Computed substitutions in a 67-residue minibinder against a GNAT domain-containing protein from Succinivibrio

The target is an acetyltransferase (GNAT) domain-containing protein from Succinivibrio.

Target sequence: MLNQNIISKEEHLVYCKNLTKDKSNLVYRVSINKIPCGVINYTKLDYTNKTGEFGIYVLDKSRRIGICVGRLAIYYYFEVLNFSELRIRVLSSNKRAILYFEKLLFFSAPYLYKKEFIINGSSIDIIHYSMSYRHWNNVVKNRYMDTICHNSFIVDEKPENIYYQKSPLTI
Starting minibinder sequence: MDKEYREIIQLILEDAVYGAFFLFAVGIYTKEEYKKALEEVKKELLKYPDYTPELLKFVENQLKELS

Folding the sequences together gives this model.
Amino acid sequence: MLNQNIISKEEHLVYCKNLTKDKSNLVYRVSINKIPCGVINYTKLDYTNKTGEFGIYVLDKSRRIGICVGRLAIYYYFEVLNFSELRIRVLSSNKRAILYFEKLLFFSAPYLYKKEFIINGSSIDIIHYSMSYRHWNNVVKNRYMDTICHNSFIVDEKPENIYYQKSPLTI
Amino acid sequence: MDKEYREIIQLILEDAVYGAFFLFAVGIYTKEEYKKALEEVKKELLKYPDYTPELLKFVENQLKELS
């Protein structure tokens, strides 16, 4: 049985197929080397204010696929879609997501990341993360560069507008 | 108060929809299982019509494509 043969031994080809016709809500099926592995979405897109929200769901026992897809998707959001602020909402009970966004994707809103909401019997809060383009460009992008340099990210936004985008450093 | 509860409900419903789609996309759900999951979430979305209109639109479009 192949137990830990990770696709990541070579450059990953991350392919995102757009499944919506709504420009404010872009949902993609994600494949790596032609194997479906996840879903990403950009939601609540405001093209006037250049703001949006991000969600991600991946099959990822080792976290390597989640890091790859997440970092490439956030790079695409800022550098290709040219947005200015990205937001994430996480239930406080979802400790894996908290670790992922804070430690692996380097969202830098620790001063605004708690919101106390007490429901009788259990505490359920929403943690709000944000990343500005300024913080992305000055701090976070450099931490993603190893991922960006070693992987190809292809986004199929519309049938007639299929385009191919490689890492800036591998062209 | 109600705003924060509304936001929790929104996030739960979003996770249910995109989670079901994820399970379908990776081959864990069959087409029939996915359709059933979306119909059940749609019932919940209709209880909160003002909370997630974009999410309801996505679900309706997905169900149309599956029919």
């Amino acid at each position: 049985m192949l137990n830990q043969n990770i696709i990541s031994k070579e450059e990953h080809l991350v392919y995102c197929k757009n499944l919506t016709k709504d420009k404010s809500n872009l949902v993609y099926r994600v494949s790596i080397n032609k194997i479906p592995c996840g879903v990403i979405n950009y939601t609540k897109l405001d093209y006037t204010n250049k703001t949006g929200e991000f969600g991600i769901y991946v099959l990822d026992k080792s976290r390597r696929i989640g890091i790859c897809v997440g970092r490439l998707a956030i790079y695409y959001y800022f550098e290709v879609l040219n947005f200015s602020e990205l937001r994430i909402r996480v239930l406080s009970s979802n400790k894996r997501a908290i670790l992922y966004f804070e430690k692996l994707l380097f969202f830098s809103a620790p001063y605004l990341y708690k919101k106390e909401f007490i429901i009788n019997g259990s505490s359920i809060d929403i943690i709000h993360y944000s990343m500005s383009y300024r913080h992305w460009n000055n701090v976070v992008k450099n931490r993603y560069m190893d991922t960006i340099c070693h992987n190809s990210f292809i986004v199929d936004e519309k049938p007639e507008n299929i385009y191919y985008q490689k890492s800036p450093l591998t062209i | 108060m109600d705003k924060e509860y509304r936001e929790i409900i929104q996030l739960i419903l979003e996770d249910a929809v995109y989670g079901a789609f994820f399970l379908f996309a990776v081959g864990i759900y069959t087409k029939e299982e996915y359709k059933k999951a979306l119909e059940e979430v749609k019932k919940e979305l209709l209880k909160y019509p003002d909370y997630t209109p974009e999410l309801l639109k996505f679900v309706e479009n997905q169900l149309k494509e599956l029919s």

Every structure and every effect on binding described here is the output of a computational model of the interface; none has been measured in an experiment.

Regarding the target, the I12Y + F22Y mutant is predicted to be a far worse binder than the reference, which is the best design so far and at this point the starting design. Both positions lie on the binder's first helix. In the reference, F22 packs against target residues G38, V39, Y57, V58 and L59, while I12 only grazes target L91. The model gives no reliable placement for either tyrosine. A plausible reason is that tyrosine brings a polar hydroxyl to a mostly nonpolar patch at position 22, though the pair does not separate the two effects. The reference is unchanged.

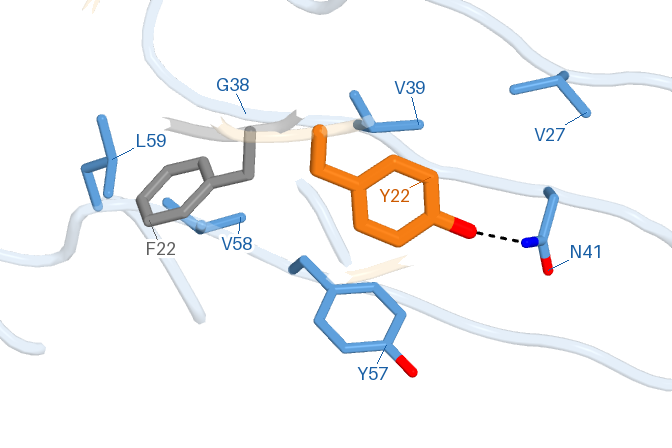
Close-up of F22Y, with the old side chain in gray, the new one in orange and target residues in blue, including G38, V39, Y57, V58 and L59. Here and below, any dashes link polar atoms that lie close in one sampled model; the description keeps to bonds found in a majority of the models.

Here L11W + I12V is examined. Binding to the target is predicted to be greatly diminished by it. Binder L11, on helix 1, packs on target R89, V90, L91 and I126, and its neighbor I12 makes only slight contact with L91. The new side chains cannot be placed with confidence. The change at position 12 is small, a slightly shorter nonpolar side chain, whereas tryptophan is much bulkier than leucine and may not fit the space at position 11. That remains an inference, since the substitutions are modelled together. The starting design stays as the reference.

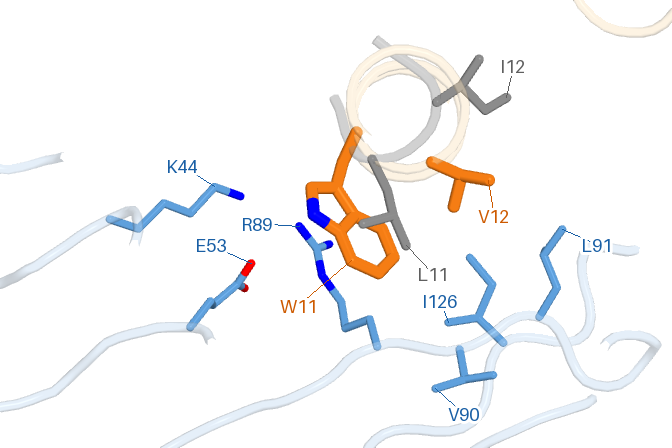
Close-up of L11W and I12V, drawn with target residues K44, E53, R89, V90, L91 and I126.

The Y5F + A25G mutant is expected to lose affinity for the target, by a plain margin. Both residues are on helix 1: Y5 lightly touches target F117, and A25 packs on target R29. No dependable pose shows what replaces these contacts. Glycine has no side chain beyond a hydrogen, so the contact with R29 is probably weakened, but the loss of the Y5 hydroxyl could also contribute. The reference does not change.

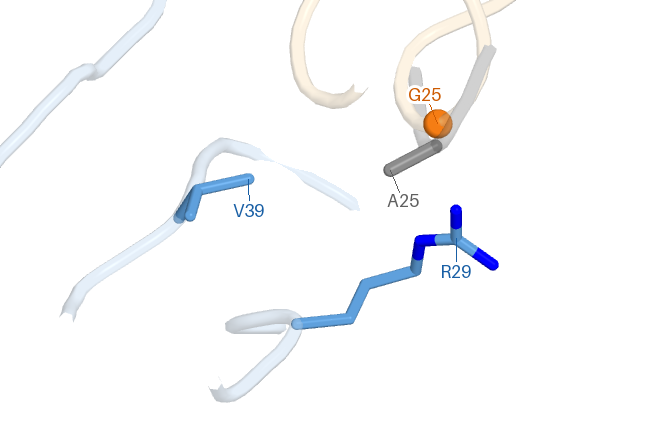
Close-up of A25G, drawn with target residues R29 and V39.

Regarding the target, the E14R + Y18E mutant is predicted to be a worse binder than the reference. In the middle of helix 1, E14 forms salt bridges with target K44 and R89, despite lying close to the like-charged E53 of the target. One helical turn on, Y18 hydrogen-bonds to target N25 and packs on V27, N41 and Y57. The mutant's own contacts are not resolved reliably. Arginine at position 14 would place a positive charge near two positive target residues, which likely costs binding; the share due to Y18E is unknown. The starting design is kept.

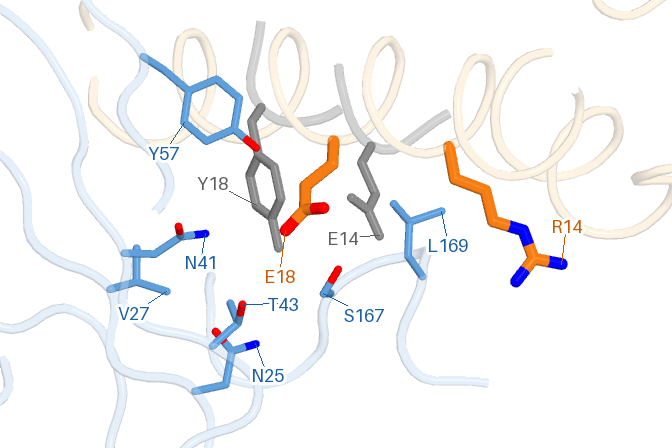
Close-up of E14R and Y18E, drawn with target residues including N25, V27, N41 and Y57.

Here L11I + A25V is examined. Binding to the target is predicted to be enhanced by it. I11 still packs on target R89, L91 and I126, though it gives up the contact with V90. V25 keeps the packing on target R29 and adds V39, and the unchanged binder residue I8 now reaches L91. The larger nonpolar side chain at position 25 may account for part of the gain, but the model does not isolate it from the leucine-to-isoleucine swap. This mutant becomes the reference, so I11 and V25 are carried forward.

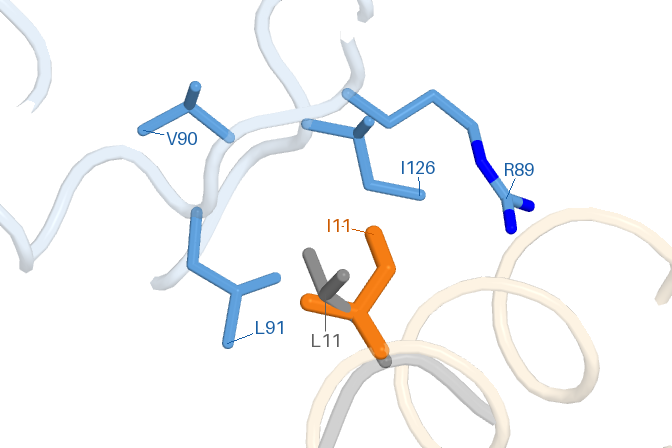
Close-up of L11I, drawn with target residues R89, V90, L91 and I126.

The D2A + F22E mutant is expected to lose affinity for the target, and by a large margin. D2 sits in the loop before helix 1 and only brushes target K115 and F117; A2 has no lasting contact. E22 still packs on target Y57, V58 and L59, and its side chain hydrogen-bonds to the backbone of V58 and L59, but G38 and V39 are lost. Elsewhere, binder Y18 loses N25 and N41, and F58 loses T20, while I28 gains L59. The new hydrogen bonds probably do not repay the cost of putting a charge in a largely nonpolar patch. The reference remains the L11I + A25V design.

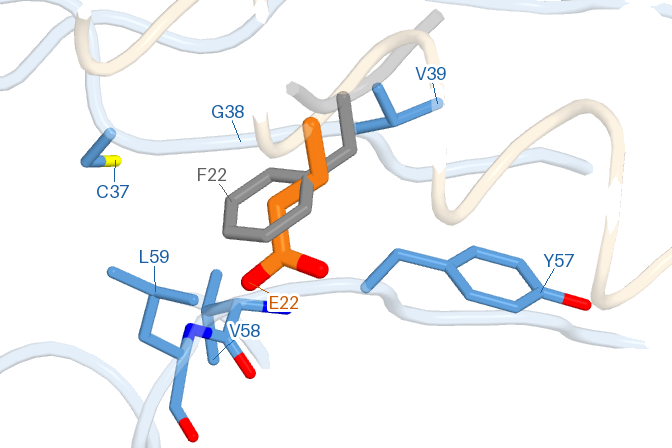
Close-up of F22E, drawn with target residues C37, G38, V39, Y57, V58 and L59.

Regarding the target, the F22L + F58Y mutant is predicted to be a worse binder than the reference. L22 retains only target V39 and Y57 from the broader contact of F22. F58, on helix 3, packs on target T20 and V27 in the reference; Y58 instead hydrogen-bonds through its side chain to the backbone of target K166 and packs on S167, P168 and I171. The whole binder adopts a different pose, so this is not a clean comparison of side chains in one setting. Leucine's smaller, non-aromatic side chain may cover less of the patch, but the shift prevents a firm assignment. The reference is retained.

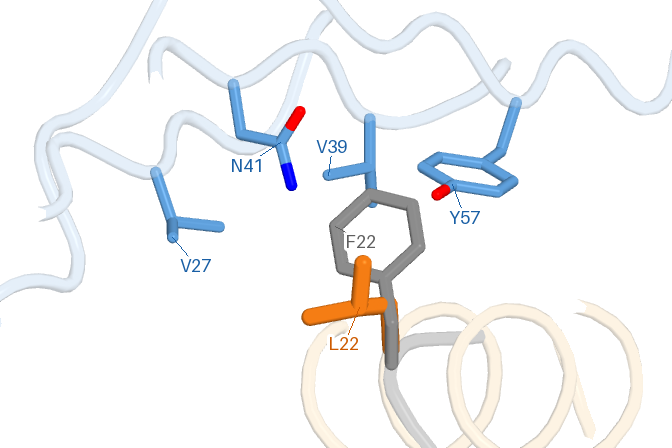
Close-up of F22L, with the old binder laid onto the new pose, drawn with target residues V27, V39, N41 and Y57.

Here E14P + V25L is examined. Binding to the target is predicted to be diminished by it. P14 barely reaches target Y57, and the salt bridges of E14 with K44 and R89 disappear. L25 still packs on target R29 and picks up P36, but loses V39. Among unchanged binder residues, E7 gains a hydrogen bond to H128, whereas I8 loses L91, F21 loses V27 and F22 loses V39. Proline carries no charge to pair with K44 and R89, a likely contributor to the loss, though V25L may matter too. The reference stands.

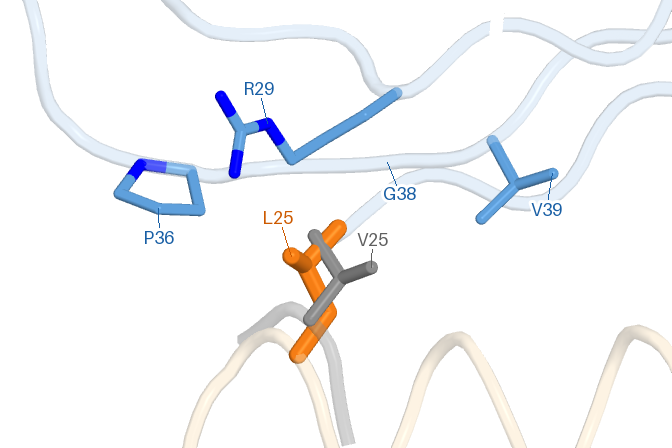
Close-up of V25L, drawn with target residues R29, P36, G38 and V39.

The Y5V + E14D mutant is expected to lose affinity for the target, to a large extent. V5 continues to pack on target F117, as Y5 does. D14 keeps the negative charge of E14 but only skims target Y57 and R89, with neither salt bridge maintained, and binder Q10 loses its hydrogen bond to R89. Aspartate is one carbon shorter than glutamate, so it probably falls short of the positive partners. Y5V is not tested alone, and its share stays open. The reference is not replaced.

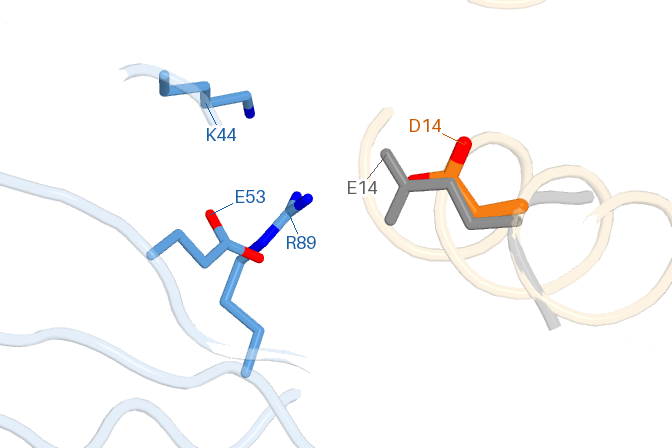
Close-up of E14D, drawn with target residues K44, E53 and R89.

Regarding the target, the I11D + E14A mutant is predicted to be a far worse binder than the reference. I11 packs on target R89, L91 and I126, and E14 holds its salt bridges with K44 and R89. No trustworthy pose is available for the replacements. The two substitutions exchange a nonpolar side chain for a charged one and a charged side chain for a small nonpolar one, so each probably clashes in character with its surroundings. Their separate costs cannot be told apart. The reference remains in place.

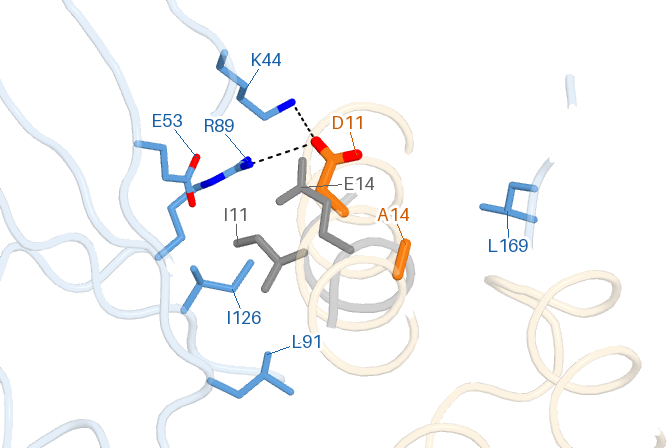
Close-up of I11D and E14A, drawn with target residues including K44, E53, R89, L91 and I126.

Here I11W + E54L is examined. Binding to the target is predicted to be strongly diminished by it. At position 11 the reference isoleucine packs on target R89, L91 and I126; on helix 3, E54 packs on target N25. The model is not sure where either new side chain lies. As with the earlier tryptophan at this position, excess bulk is a reasonable explanation, but again a second substitution is present. The reference persists.

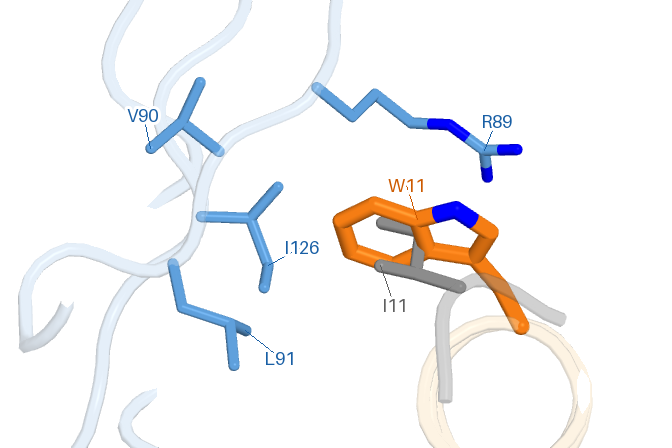
Close-up of I11W, drawn with target residues R89, V90, L91 and I126.

The V25K + F58L mutant is expected to lose affinity for the target, again by a large margin. V25 packs on target R29 and V39, and F58 of helix 3 packs on T20 and V27. The replacement contacts are too uncertain to describe. Lysine would bring a positive charge close to the positively charged R29, which is likely unfavorable, while leucine at position 58 gives up an aromatic ring. Neither effect is isolated. The reference keeps V25 and F58.

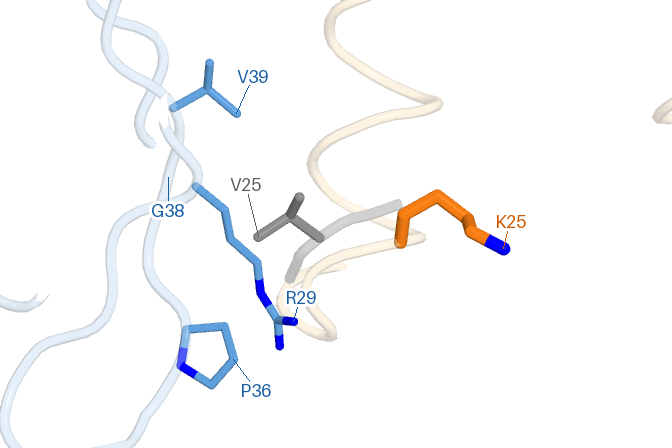
Close-up of V25K, drawn with target residues R29, P36, G38 and V39.

Regarding the target, the E4R + F21L mutant is predicted to be a far better binder than the reference. Near the start of helix 1, E4 packs on target F117; R4 instead packs on Y113 and forms a salt bridge with D125. L21 keeps the packing of F21 on target L19 and V39 but drops V27. Some contacts elsewhere are lost: Y18 and E54 each lose N25, and F22 loses V39. The opposite charges of R4 and D125 probably help, though the contribution of F21L is not separated. This mutant is the new reference, carrying R4 and L21 along with I11 and V25.

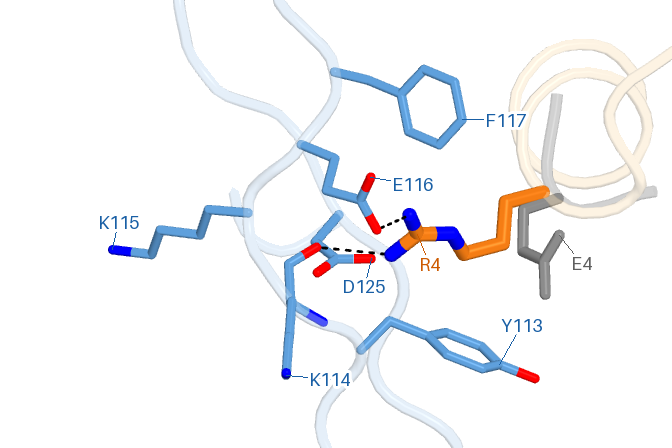
Close-up of E4R, drawn with target residues including Y113, K115, F117 and D125.

Here I11D + K57M is examined. Binding to the target is predicted to be greatly diminished by it. I11 packs on target R89, L91 and I126, whereas K57, on helix 3, makes only marginal contact with target D22. The mutant's contacts are not modelled with confidence. A charged aspartate is a poor match for nonpolar L91 and I126, which likely explains much of the loss, even if K57M cannot be excluded. The reference is left as it is.

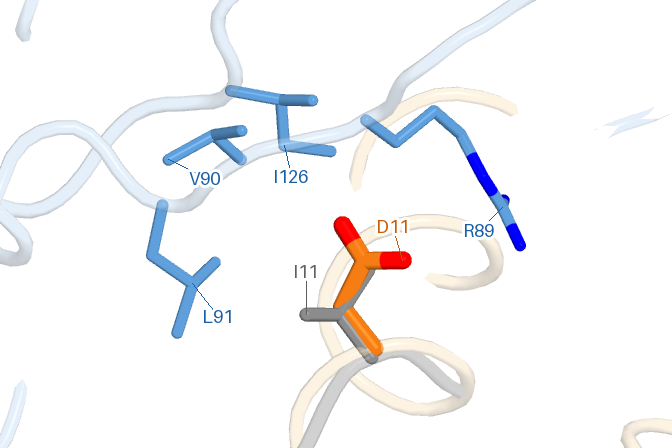
Close-up of I11D, with the mutant laid onto the earlier design's pose, drawn with target residues R89, V90, L91 and I126.

The L21Y + F22M mutant is expected to lose affinity for the target, and heavily. Y21 packs on target L19 and V39, just as L21 does, and M22 keeps G38, Y57, V58 and L59 while adding V39. Binder Y5 also gains I119 and I28 gains L59, against the loss of V39 by V25 and of L59 by V26. These contacts do not explain so large a drop. The reference holds.

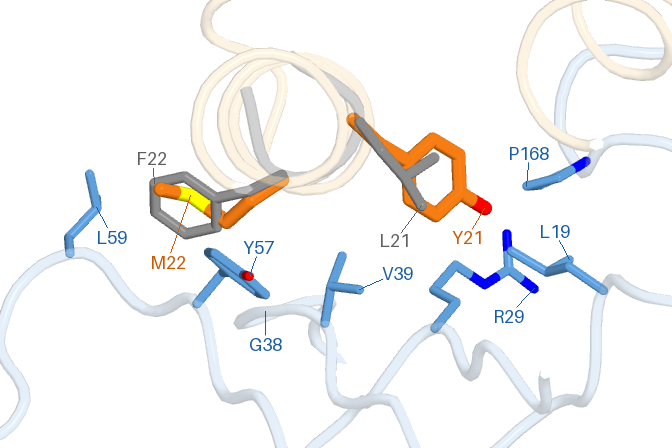
Close-up of F22M and L21Y, drawn with target residues including L19, G38, V39, Y57 and L59.

Regarding the target, the R4F + E65S mutant is predicted to be about as good a binder as the reference. F4 gives up the salt bridge with D125 and the packing on Y113, and instead packs on target K115, F117, D125 and I126. Binder I8 loses L91. E65, on helix 3, only grazes target K21, and S65 makes no steady contact. The broader packing of the aromatic ring may offset the lost charge pair. With no clear gain, the reference retains R4 and E65.

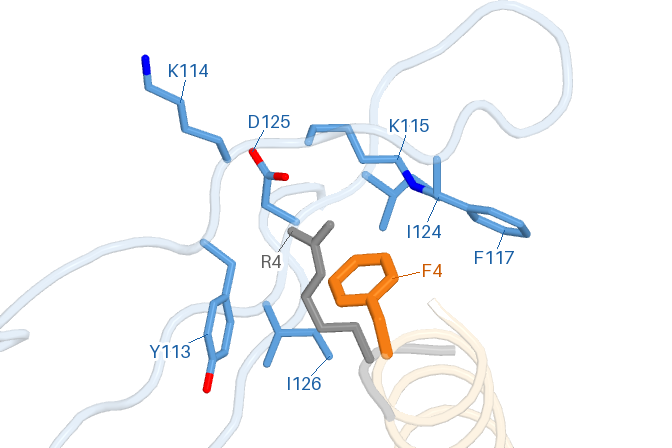
Close-up of R4F, drawn with target residues including Y113, K115, F117, D125 and I126.

Here G19S + E65D is examined. Binding to the target is predicted to be essentially unaffected by it. G19, on helix 1, barely meets target Y57, and S19 does the same. D65 loses the faint contact of E65 with target K21. Both positions contribute little to the modelled interface, which probably explains the small effect. The reference is again kept.

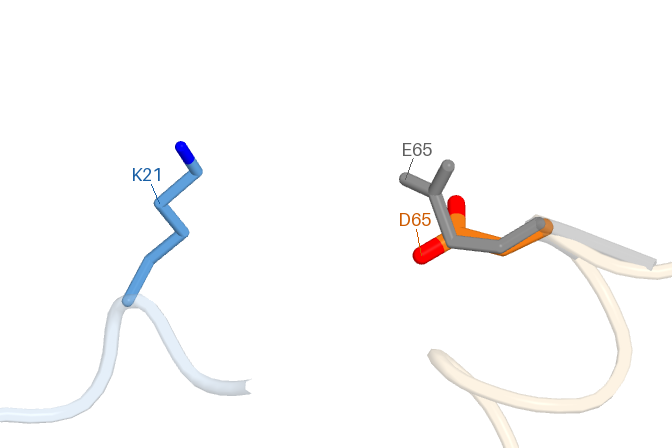
Close-up of E65D, drawn with target residue K21.

The best design overall is therefore the E4R + F21L mutant built on L11I + A25V. It is predicted to bind far better than the starting design, and its modelled interface is confident.

Final minibinder sequence: MDKRYREIIQIILEDAVYGALFLFVVGIYTKEEYKKALEEVKKELLKYPDYTPELLKFVENQLKELS

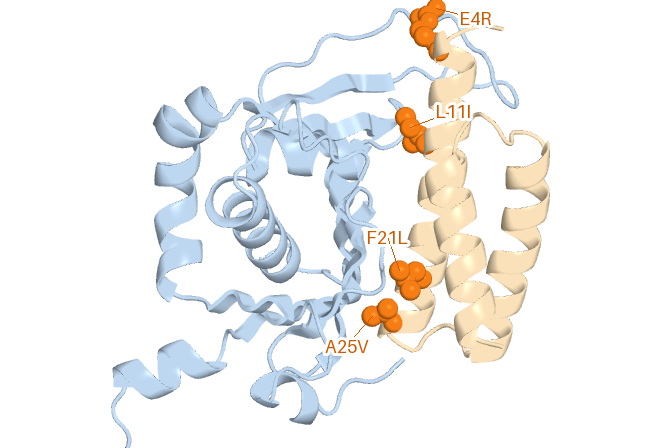
The whole final complex, with the target in pale blue, the binder in pale orange and the side chains that differ from the start as orange spheres.

The predictions favor a binder whose first helix carries most of the interface, with support from F58 on helix 3. Position 11 favors a mid-sized nonpolar side chain against target R89, L91 and I126: isoleucine is in the best design, while every mutant with tryptophan or aspartate there fares far worse. Position 14 favors glutamate, paired with target K44 and R89; arginine, proline, aspartate and alanine all appear in weaker mutants. Position 22 favors phenylalanine against G38, Y57, V58 and L59, since tyrosine, glutamate, leucine and methionine all accompany losses. Position 25 favors valine, which packs on R29 and V39, over the glycine, leucine and lysine tried. At position 4, arginine facing D125 and phenylalanine packing nearby look equally acceptable, and leucine at position 21 belongs to the best design. Phenylalanine at position 58 and tyrosine at position 18 also look worth keeping, on thinner evidence. What the predictions advise against is charge at positions 11 and 22, excess bulk at position 11, and the loss of glutamate at position 14. Position 65 appears tolerant. Because every mutant combines two substitutions, these preferences are consistent patterns, not isolated effects, and actual binding remains to be tested.